# Nanobody substitutions against a bacterial acyl carrier protein

Target, acyl carrier protein: MIFEKVREILAKELNIPADEITMDSNFSDDLGIDSLDLVQLVMELEEAFDITIDDAESIKTVKDAVNYVEAKTA

Starting nanobody, numbered sequentially rather than by an antibody scheme: EVQLVESGGGLVQPGGSLRLSCAASGFTSEDSADSWVRQAPGKGLEWVSYIRIRTGSTNYADSVKGRFTISRDNSKNTLYLQMNSLRAEDTASYYCARLPGFFSGEDVWGQGTLVTVSS

Predicted starting complex, target first:
Amino acid sequence: MIFEKVREILAKELNIPADEITMDSNFSDDLGIDSLDLVQLVMELEEAFDITIDDAESIKTVKDAVNYVEAKTA
Amino acid sequence: EVQLVESGGGLVQPGGSLRLSCAASGFTSEDSADSWVRQAPGKGLEWVSYIRIRTGSTNYADSVKGRFTISRDNSKNTLYLQMNSLRAEDTASYYCARLPGFFSGEDVWGQGTLVTVSS
Repeated sequence: MIFEKVREILAKELNIPADEITMDSNFSDDLGIDSLDLVQLVMELEEAFDITIDDAESIKTVKDAVNYVEAKTA
Repeated sequence: EVQLVESGGGLVQPGGSLRLSCAASGFTSEDSADSWVRQAPGKGLEWVSYIRIRTGSTNYADSVKGRFTISRDNSKNTLYLQMNSLRAEDTASYYCARLPGFFSGEDVWGQGTLVTVSS
């Protein structure tokens, strides 16, 4: 399940409870991710799912990340 | 331990070009990425670009896409940022950083090199 895997990566990386992360969570506003944290998240997603993300700035919410991974792994 | 040293900053006119270098020493993990981050005067940090060491995949912030090119010379363990069509808003201190993968160690940062774009 892509969402569950993304949520686990975020919880571990940010050291927050996975239950506090939803599809609607905004990386900046809700999870406190700055530009550098976002780059690290994008890198972790690329590694975890063996994909290339070429539009990192389009990823602003957990839903954006999940949708991007789904589109690349189809 | 990895150490990063930036060079290549300076004063350049709008529309000009500049190439930044970041020399790394120490062991390089294939699971890491090299990146450029900048900080304009009085502003927060802004990610610019990264290159994955293992795959060579690159990514760019929309603000620099098409103008900046990140590359890496593995034989010299050196990261480059080619900056073309420079604008006044590109004025910033540019830092290179070795960003580890999810299970790697801590981030490594250089001291920064100043790029000023002014007529």

All structures and binding outcomes here are computed, not measured.

## G101->K/F102->I

Problem: In the binder's CDR3, G101 grazes target M43 and E44, while F102 rests on target I9, K12 and E44. What do lysine and isoleucine do here?

Solution: Predicted binding is about the same, so the start remains the running best. K101 meets target E44 and I102 meets E13, but binder W47 loses target S35. Gains and losses may cancel.

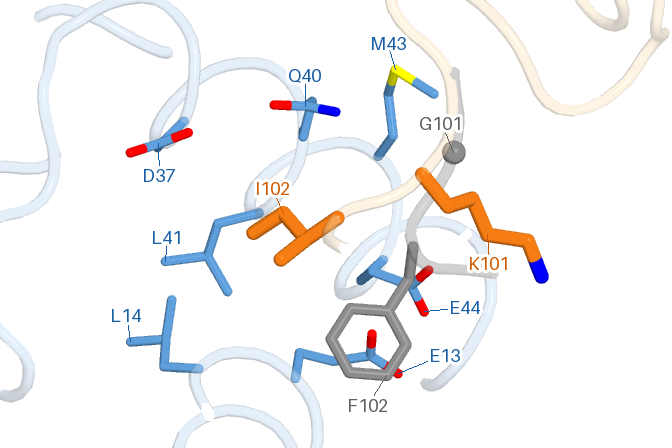
G101->K/F102->I near target E13 and E44, with the old binder overlaid on the new pose (old side chains gray, new orange, target blue). Throughout, dashed lines are the polar contacts of just the one model drawn; a bond that most other predictions lack is treated as absent in the text.

## R52->I

Problem: Binder R52, in CDR2, lies against target M43 and forms salt bridges with E46 and E47. How does isoleucine compare?

Solution: The substitution is computed to be unfavorable, with no reliable pose. Losing charge pairing with the acidic helix is a plausible cost in this setting.

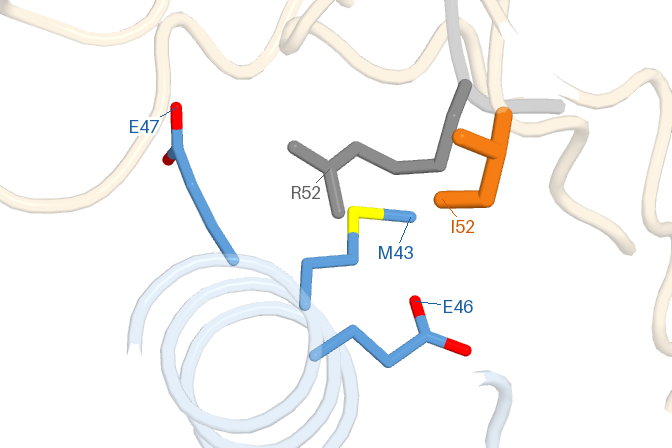
R52->I beside target M43, E46 and E47.

## Y50->M/R52->Y/F102->T

Problem: Binder Y50 covers target V39 and V42 and hydrogen-bonds to E46. Binder R52 pairs with target E46 and E47, and binder F102 reaches target I9, K12 and E44. What if all three change?

Solution: The mutant is predicted to bind worse. Its placement is uncertain, and no single substitution can be blamed.

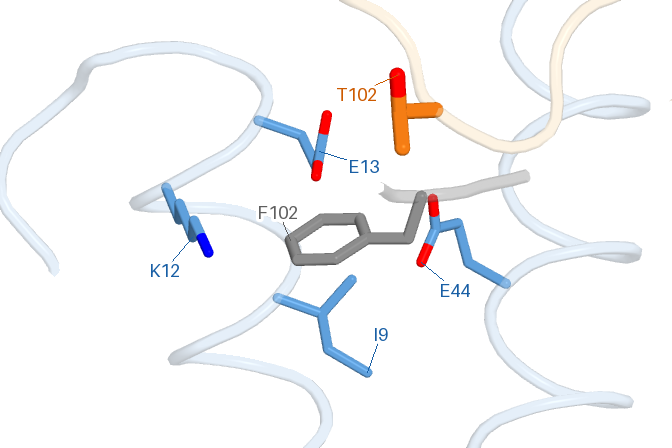
F102->T near target I9, K12 and E44.

## R52->Y

Problem: What happens when tyrosine alone replaces binder R52, the partner of target M43, E46 and E47?

Solution: This is expected to hurt, and no dependable pose emerges. A bulky, neutral ring probably cannot make up for the salt bridges.

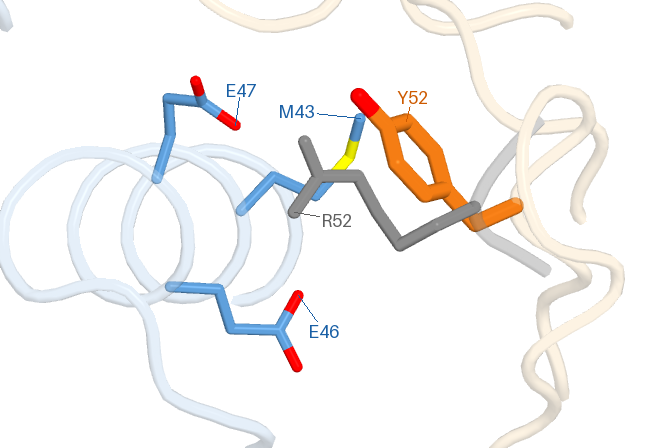
R52->Y beside target M43, E46 and E47.

## S57->P/N59->Q/L99->T

Problem: In CDR2, binder S57 brushes target T52 and binder N59 hydrogen-bonds to the target's I53 backbone. In CDR3, L99 sits on target V39 and Q40. How do proline, glutamine and threonine fare?

Solution: Predicted binding is worse, with the pose unresolved. Proline may constrain the loop, or glutamine overreach the backbone partner.

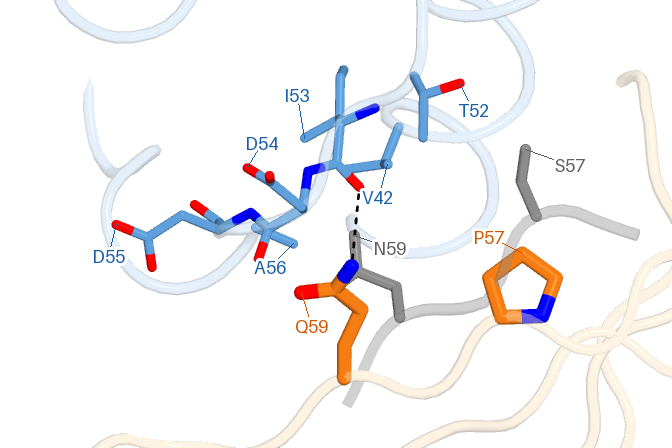
S57->P/N59->Q along target T52 to A56.

## R52->G/G101->R/F102->W

Problem: Binder R52 pairs with target E46 and E47, binder G101 skims target M43 and E44, and binder F102 contacts target I9, K12 and E44. What follows from glycine, arginine and tryptophan?

Solution: The computed outcome is essentially unchanged, and the start is kept. G52 makes no lasting contact, while R101 reaches target E47 and W102 reaches E13. These contacts may compensate, so R52 is not indispensable.

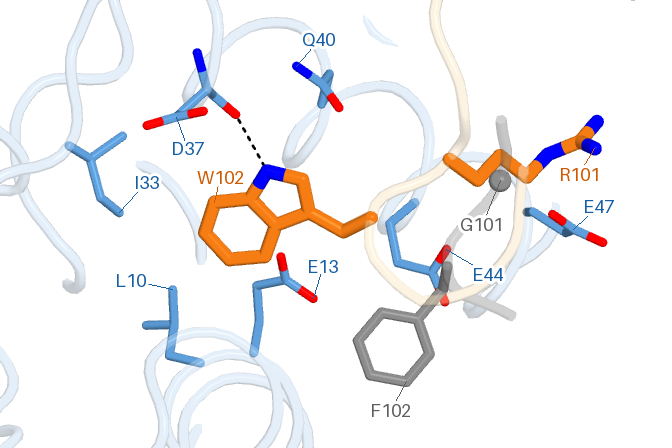
G101->R/F102->W near target E13, E44 and E47.

## L99->I/F102->H

Problem: Binder L99 touches target V39 and Q40, and binder F102 touches target I9, K12 and E44. What do isoleucine and histidine bring?

Solution: The pair is predicted to bind better and becomes the running best. I99 lies on target V39 and M43, and H102's backbone hydrogen-bonds to target Q40, although binder Y50 loses target V42 and E46. CDR3 may fit the helix better, through either substitution or both.

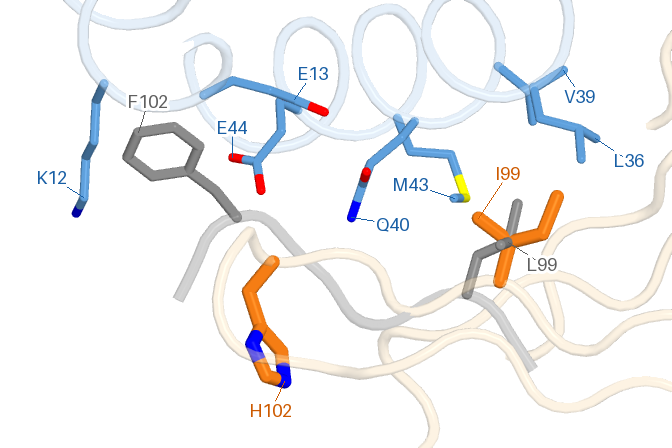
L99->I/F102->H near target V39, Q40 and M43.

## R52->L/N59->H/F103->R

Problem: Binder R52 pairs with target E46 and E47. Binder N59 hydrogen-bonds to the target backbone at I53, D55 and A56, and binder F103 leans on target K12, E13 and E44. What is the effect of replacing them together?

Solution: The mutant is predicted to bind far worse and has no trustworthy pose. Histidine may not reproduce asparagine's backbone bonds, though the other substitutions could matter as much.

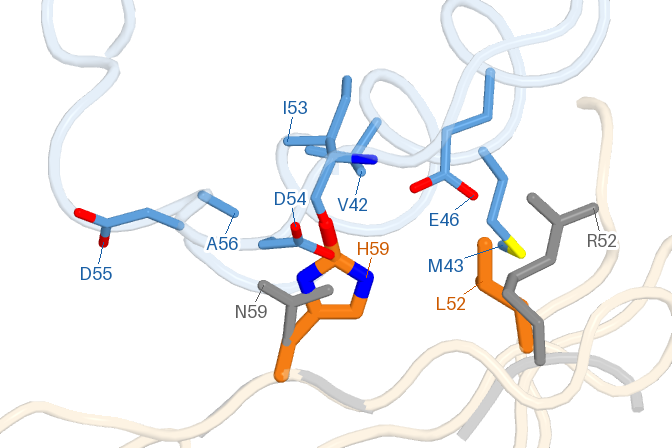
R52->L/N59->H near target M43, E46 and I53 to A56.

## Y50->L/R54->K/N59->Y

Problem: Within CDR2, Y50 contacts target V39, R54 forms a salt bridge with target E47, and N59 holds the target's I53 to A56 loop. How do leucine, lysine and tyrosine compare?

Solution: They are expected to hurt, leaving the pose uncertain. Lysine keeps the charge, so suspicion falls more on positions 50 and 59.

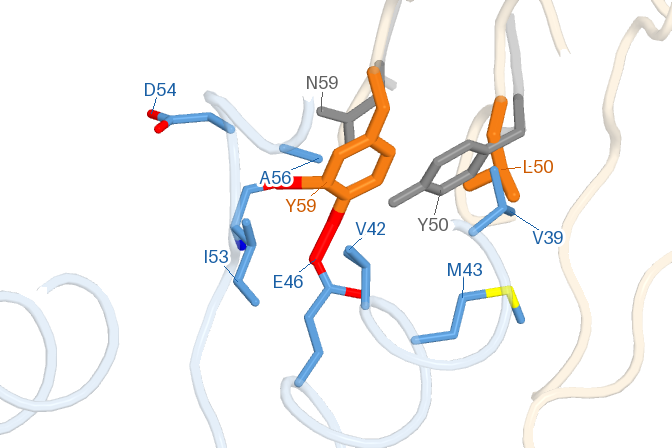
Y50->L/N59->Y near target V39, I53 and A56.

## R54->K/G101->D

Problem: Binder R54 pairs with target E47, while binder G101 only grazes target M43 and E44. What do lysine and aspartate change?

Solution: Little changes in predicted binding, and the running best stands. K54 preserves the salt bridge. D101 gains packing on target M43, perhaps offset by repulsion from nearby E47.

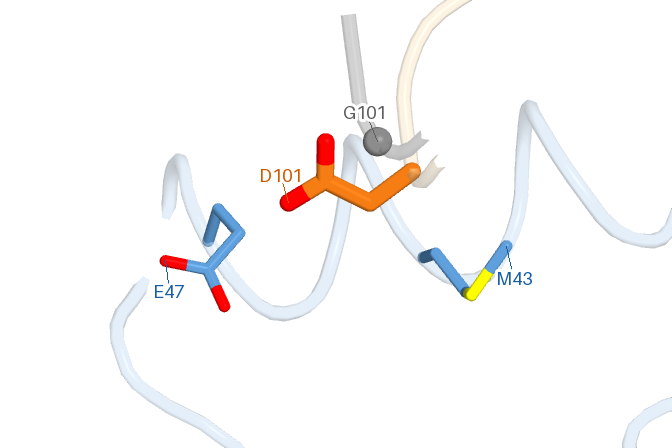
G101->D beside target M43 and E47.

## R52->H/G101->F

Problem: Binder R52 engages target M43, E46 and E47, and binder G101 lies just off target M43 and E44. What happens with rings at both positions?

Solution: The combination is computed to be unfavorable, without a settled pose. Mostly neutral histidine may pair poorly with the glutamates, and phenylalanine may crowd the helix.

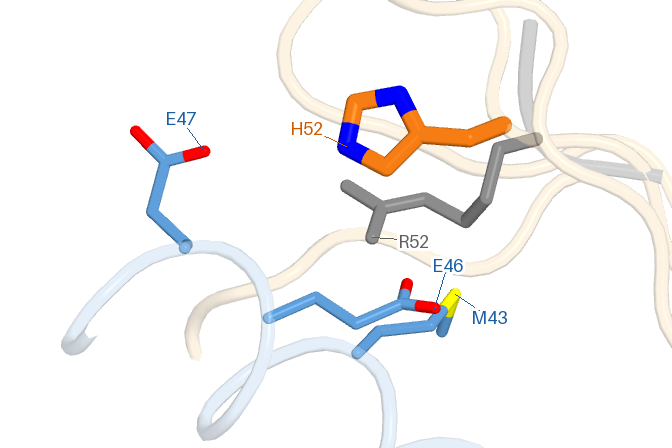
R52->H beside target M43, E46 and E47.

## Y50->F/R52->I/G101->P

Problem: Binder Y50 rests on target V39, binder R52 on target M43, E46 and E47, and binder G101 skims target M43 and E44. What do three nonpolar replacements do?

Solution: They are expected to help, giving a new running best. F50 covers target V39, V42 and A56, I52 covers V42, M43 and E46, and P101 remains peripheral. Binder T55 and S57 now hydrogen-bond to target E46, while binder R54 loses its salt bridge.

R52->I was unfavorable alone in the starting design, so context matters. Here F50 and I52 probably form a joint hydrophobic surface, with hydroxyls satisfying the target's glutamate.

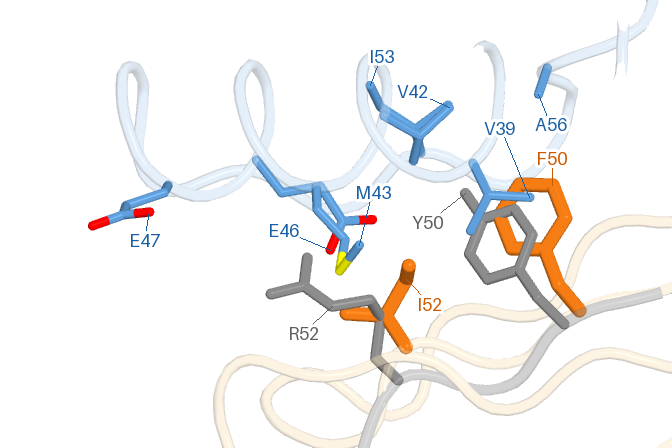
Y50->F/R52->I against target V39, V42, M43 and A56.

## D31->E/F50->I/T55->S

Problem: Binder D31, in CDR1, brushes target M43. Binder F50 spans target V39, V42 and A56, and binder T55 touches target T52 and hydrogen-bonds to E46. How do these chemically similar replacements fare?

Solution: Binding is predicted to be far worse, with no credible pose. Isoleucine may cover less of the patch than the ring, but it is not tested alone.

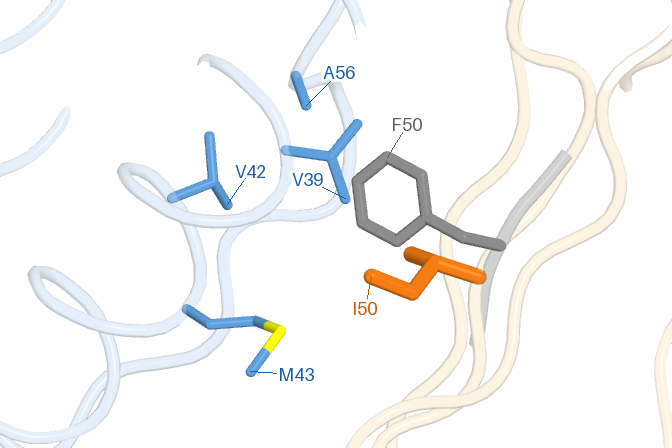
F50->I facing target V39, V42 and A56.

## S32->Y

Problem: Binder S32, in CDR1, makes only glancing contact with target M43. What does a much larger tyrosine do?

Solution: The substitution is computed to be favorable and joins the running best. Y32 itself still hardly reaches the target, but binder P101 now packs against target M43 and binder R54 hydrogen-bonds to the target's E46 backbone. The effect may be indirect, through support of neighboring loops.

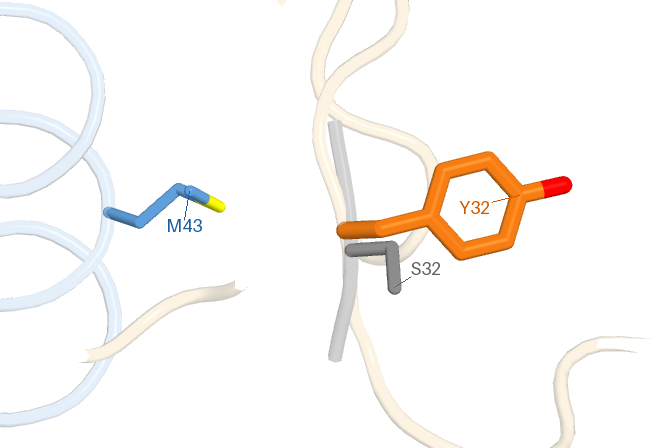
S32->Y near target M43.

## I99->E/F103->G

Problem: Binder I99 contacts target V39 and Q40, while binder F103 lies among target E13, L14, D37, Q40 and L41. What comes of adding a charge and removing that ring?

Solution: This mutant is predicted to bind better and is carried forward. E99 packs against target L36 and V39, and G103 just brushes Q40. Binder A97 gains target L36, binder H102 hydrogen-bonds to target E47, and binder W47 regains its backbone bond to target S35. Glycine may let CDR3 reseat, though neither substitution is isolated.

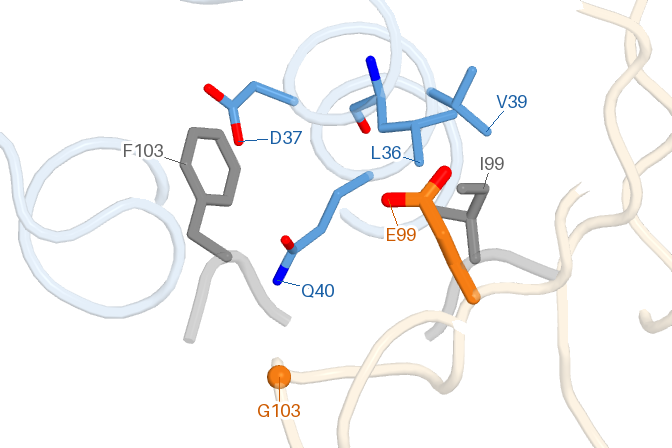
I99->E/F103->G near target L36, V39 and Q40, with the old binder overlaid on the new pose.

## S57->R/E99->L

Problem: Binder S57 hydrogen-bonds to target E46, and binder E99 lies on target L36 and V39. What do arginine and the original leucine do now?

Solution: They are expected to hurt greatly, and the pose becomes unreliable. Leucine was tolerated earlier, so arginine may be too large for serine's place, though CDR3 has also changed since then.

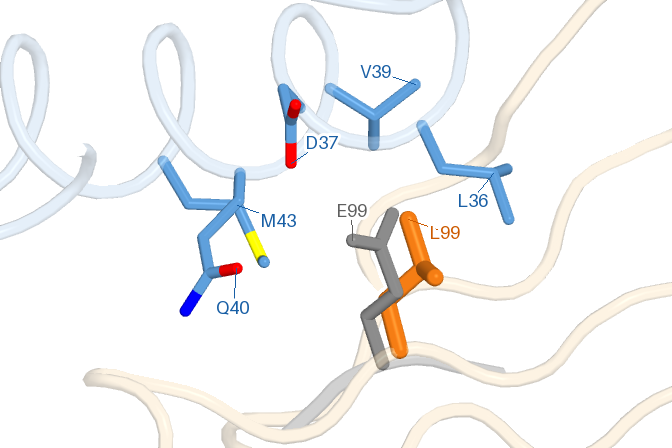
E99->L near target L36 and V39.

## F50->I/T55->V/S57->K

Problem: Binder F50 covers target V39, V42 and A56, while binder T55 and S57 hydrogen-bond to target E46. How do isoleucine, valine and lysine compare?

Solution: The set is computed to be strongly unfavorable, with no clear pose. Losing the ring and both hydroxyls probably undermines the packing and the hydrogen bonding together.

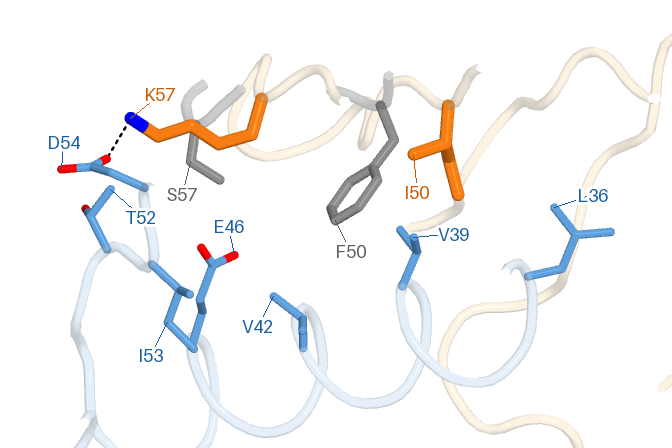
F50->I/S57->K near target V39, V42 and E46.

## R54->D/T58->I/E99->Y

Problem: Binder R54 lies against target E47, binder T58 grazes target I53 and D54, and binder E99 contacts target L36 and V39. What do aspartate, isoleucine and tyrosine do?

Solution: The mutant is predicted to bind far worse. Binder D54 has no stable contact, I58 stays marginal, and Y99 keeps only target V39. Binder A97 and D107 lose target L36, and binder P101 loses target M43. Aspartate may be repelled by the acidic helix, and tyrosine may displace CDR3.

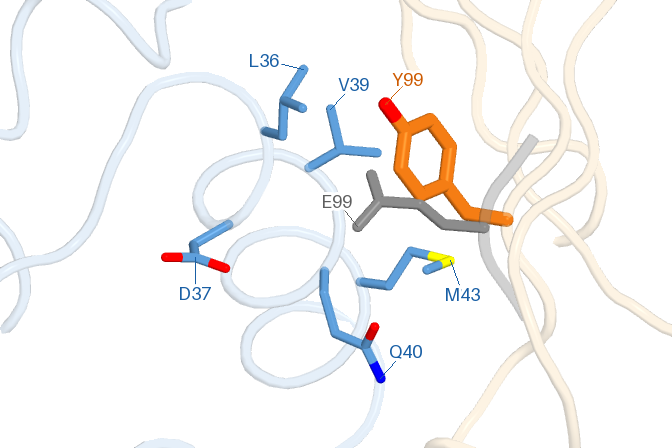
E99->Y near target L36, V39 and M43.

## The resulting design

The overall best carries S32->Y/Y50->F/R52->I/L99->E/G101->P/F102->H/F103->G. It is predicted to bind far better than the start, with moderate confidence in its interface.

Final sequence: EVQLVESGGGLVQPGGSLRLSCAASGFTSEDYADSWVRQAPGKGLEWVSFIIIRTGSTNYADSVKGRFTISRDNSKNTLYLQMNSLRAEDTASYYCAREPPHGSGEDVWGQGTLVTVSS

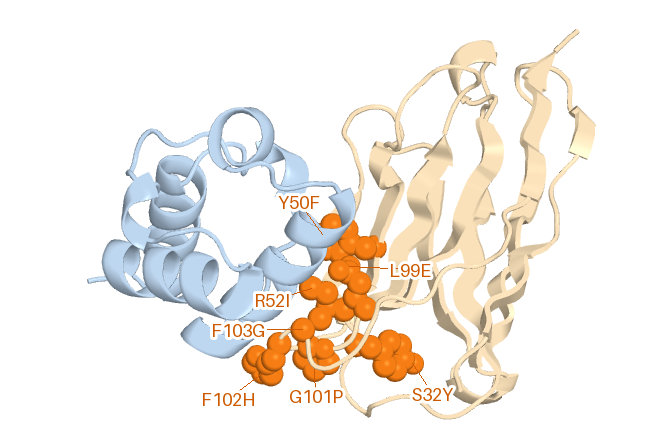
The final complex, with the target pale blue, the binder pale orange and side chains that differ from the start as orange spheres.

## What this target wants

The predictions favor hydrophobic cover over target V39, V42, M43 and A56, supplied by an aromatic ring at binder position 50, isoleucine at 52 and proline at 101. Target L36 is covered by binder A97, E99, D107 and W109, while binder W47 holds target S35.

Around this core, they favor small hydroxyl side chains at binder 55 and 57 for target E46, asparagine at 59 for the target's I53 to A56 backbone, and histidine at 102 for target E44 and E47. Tyrosine at binder 32 is expected to help, probably indirectly, and 103 needs no large side chain.

They argue against removing binder R52 without compensating changes. More tentatively, because these come only in combinations, they disfavor nonaromatic residues at binder 50, long basic side chains at 57, replacements for N59, aspartate at 54 and tyrosine at 99.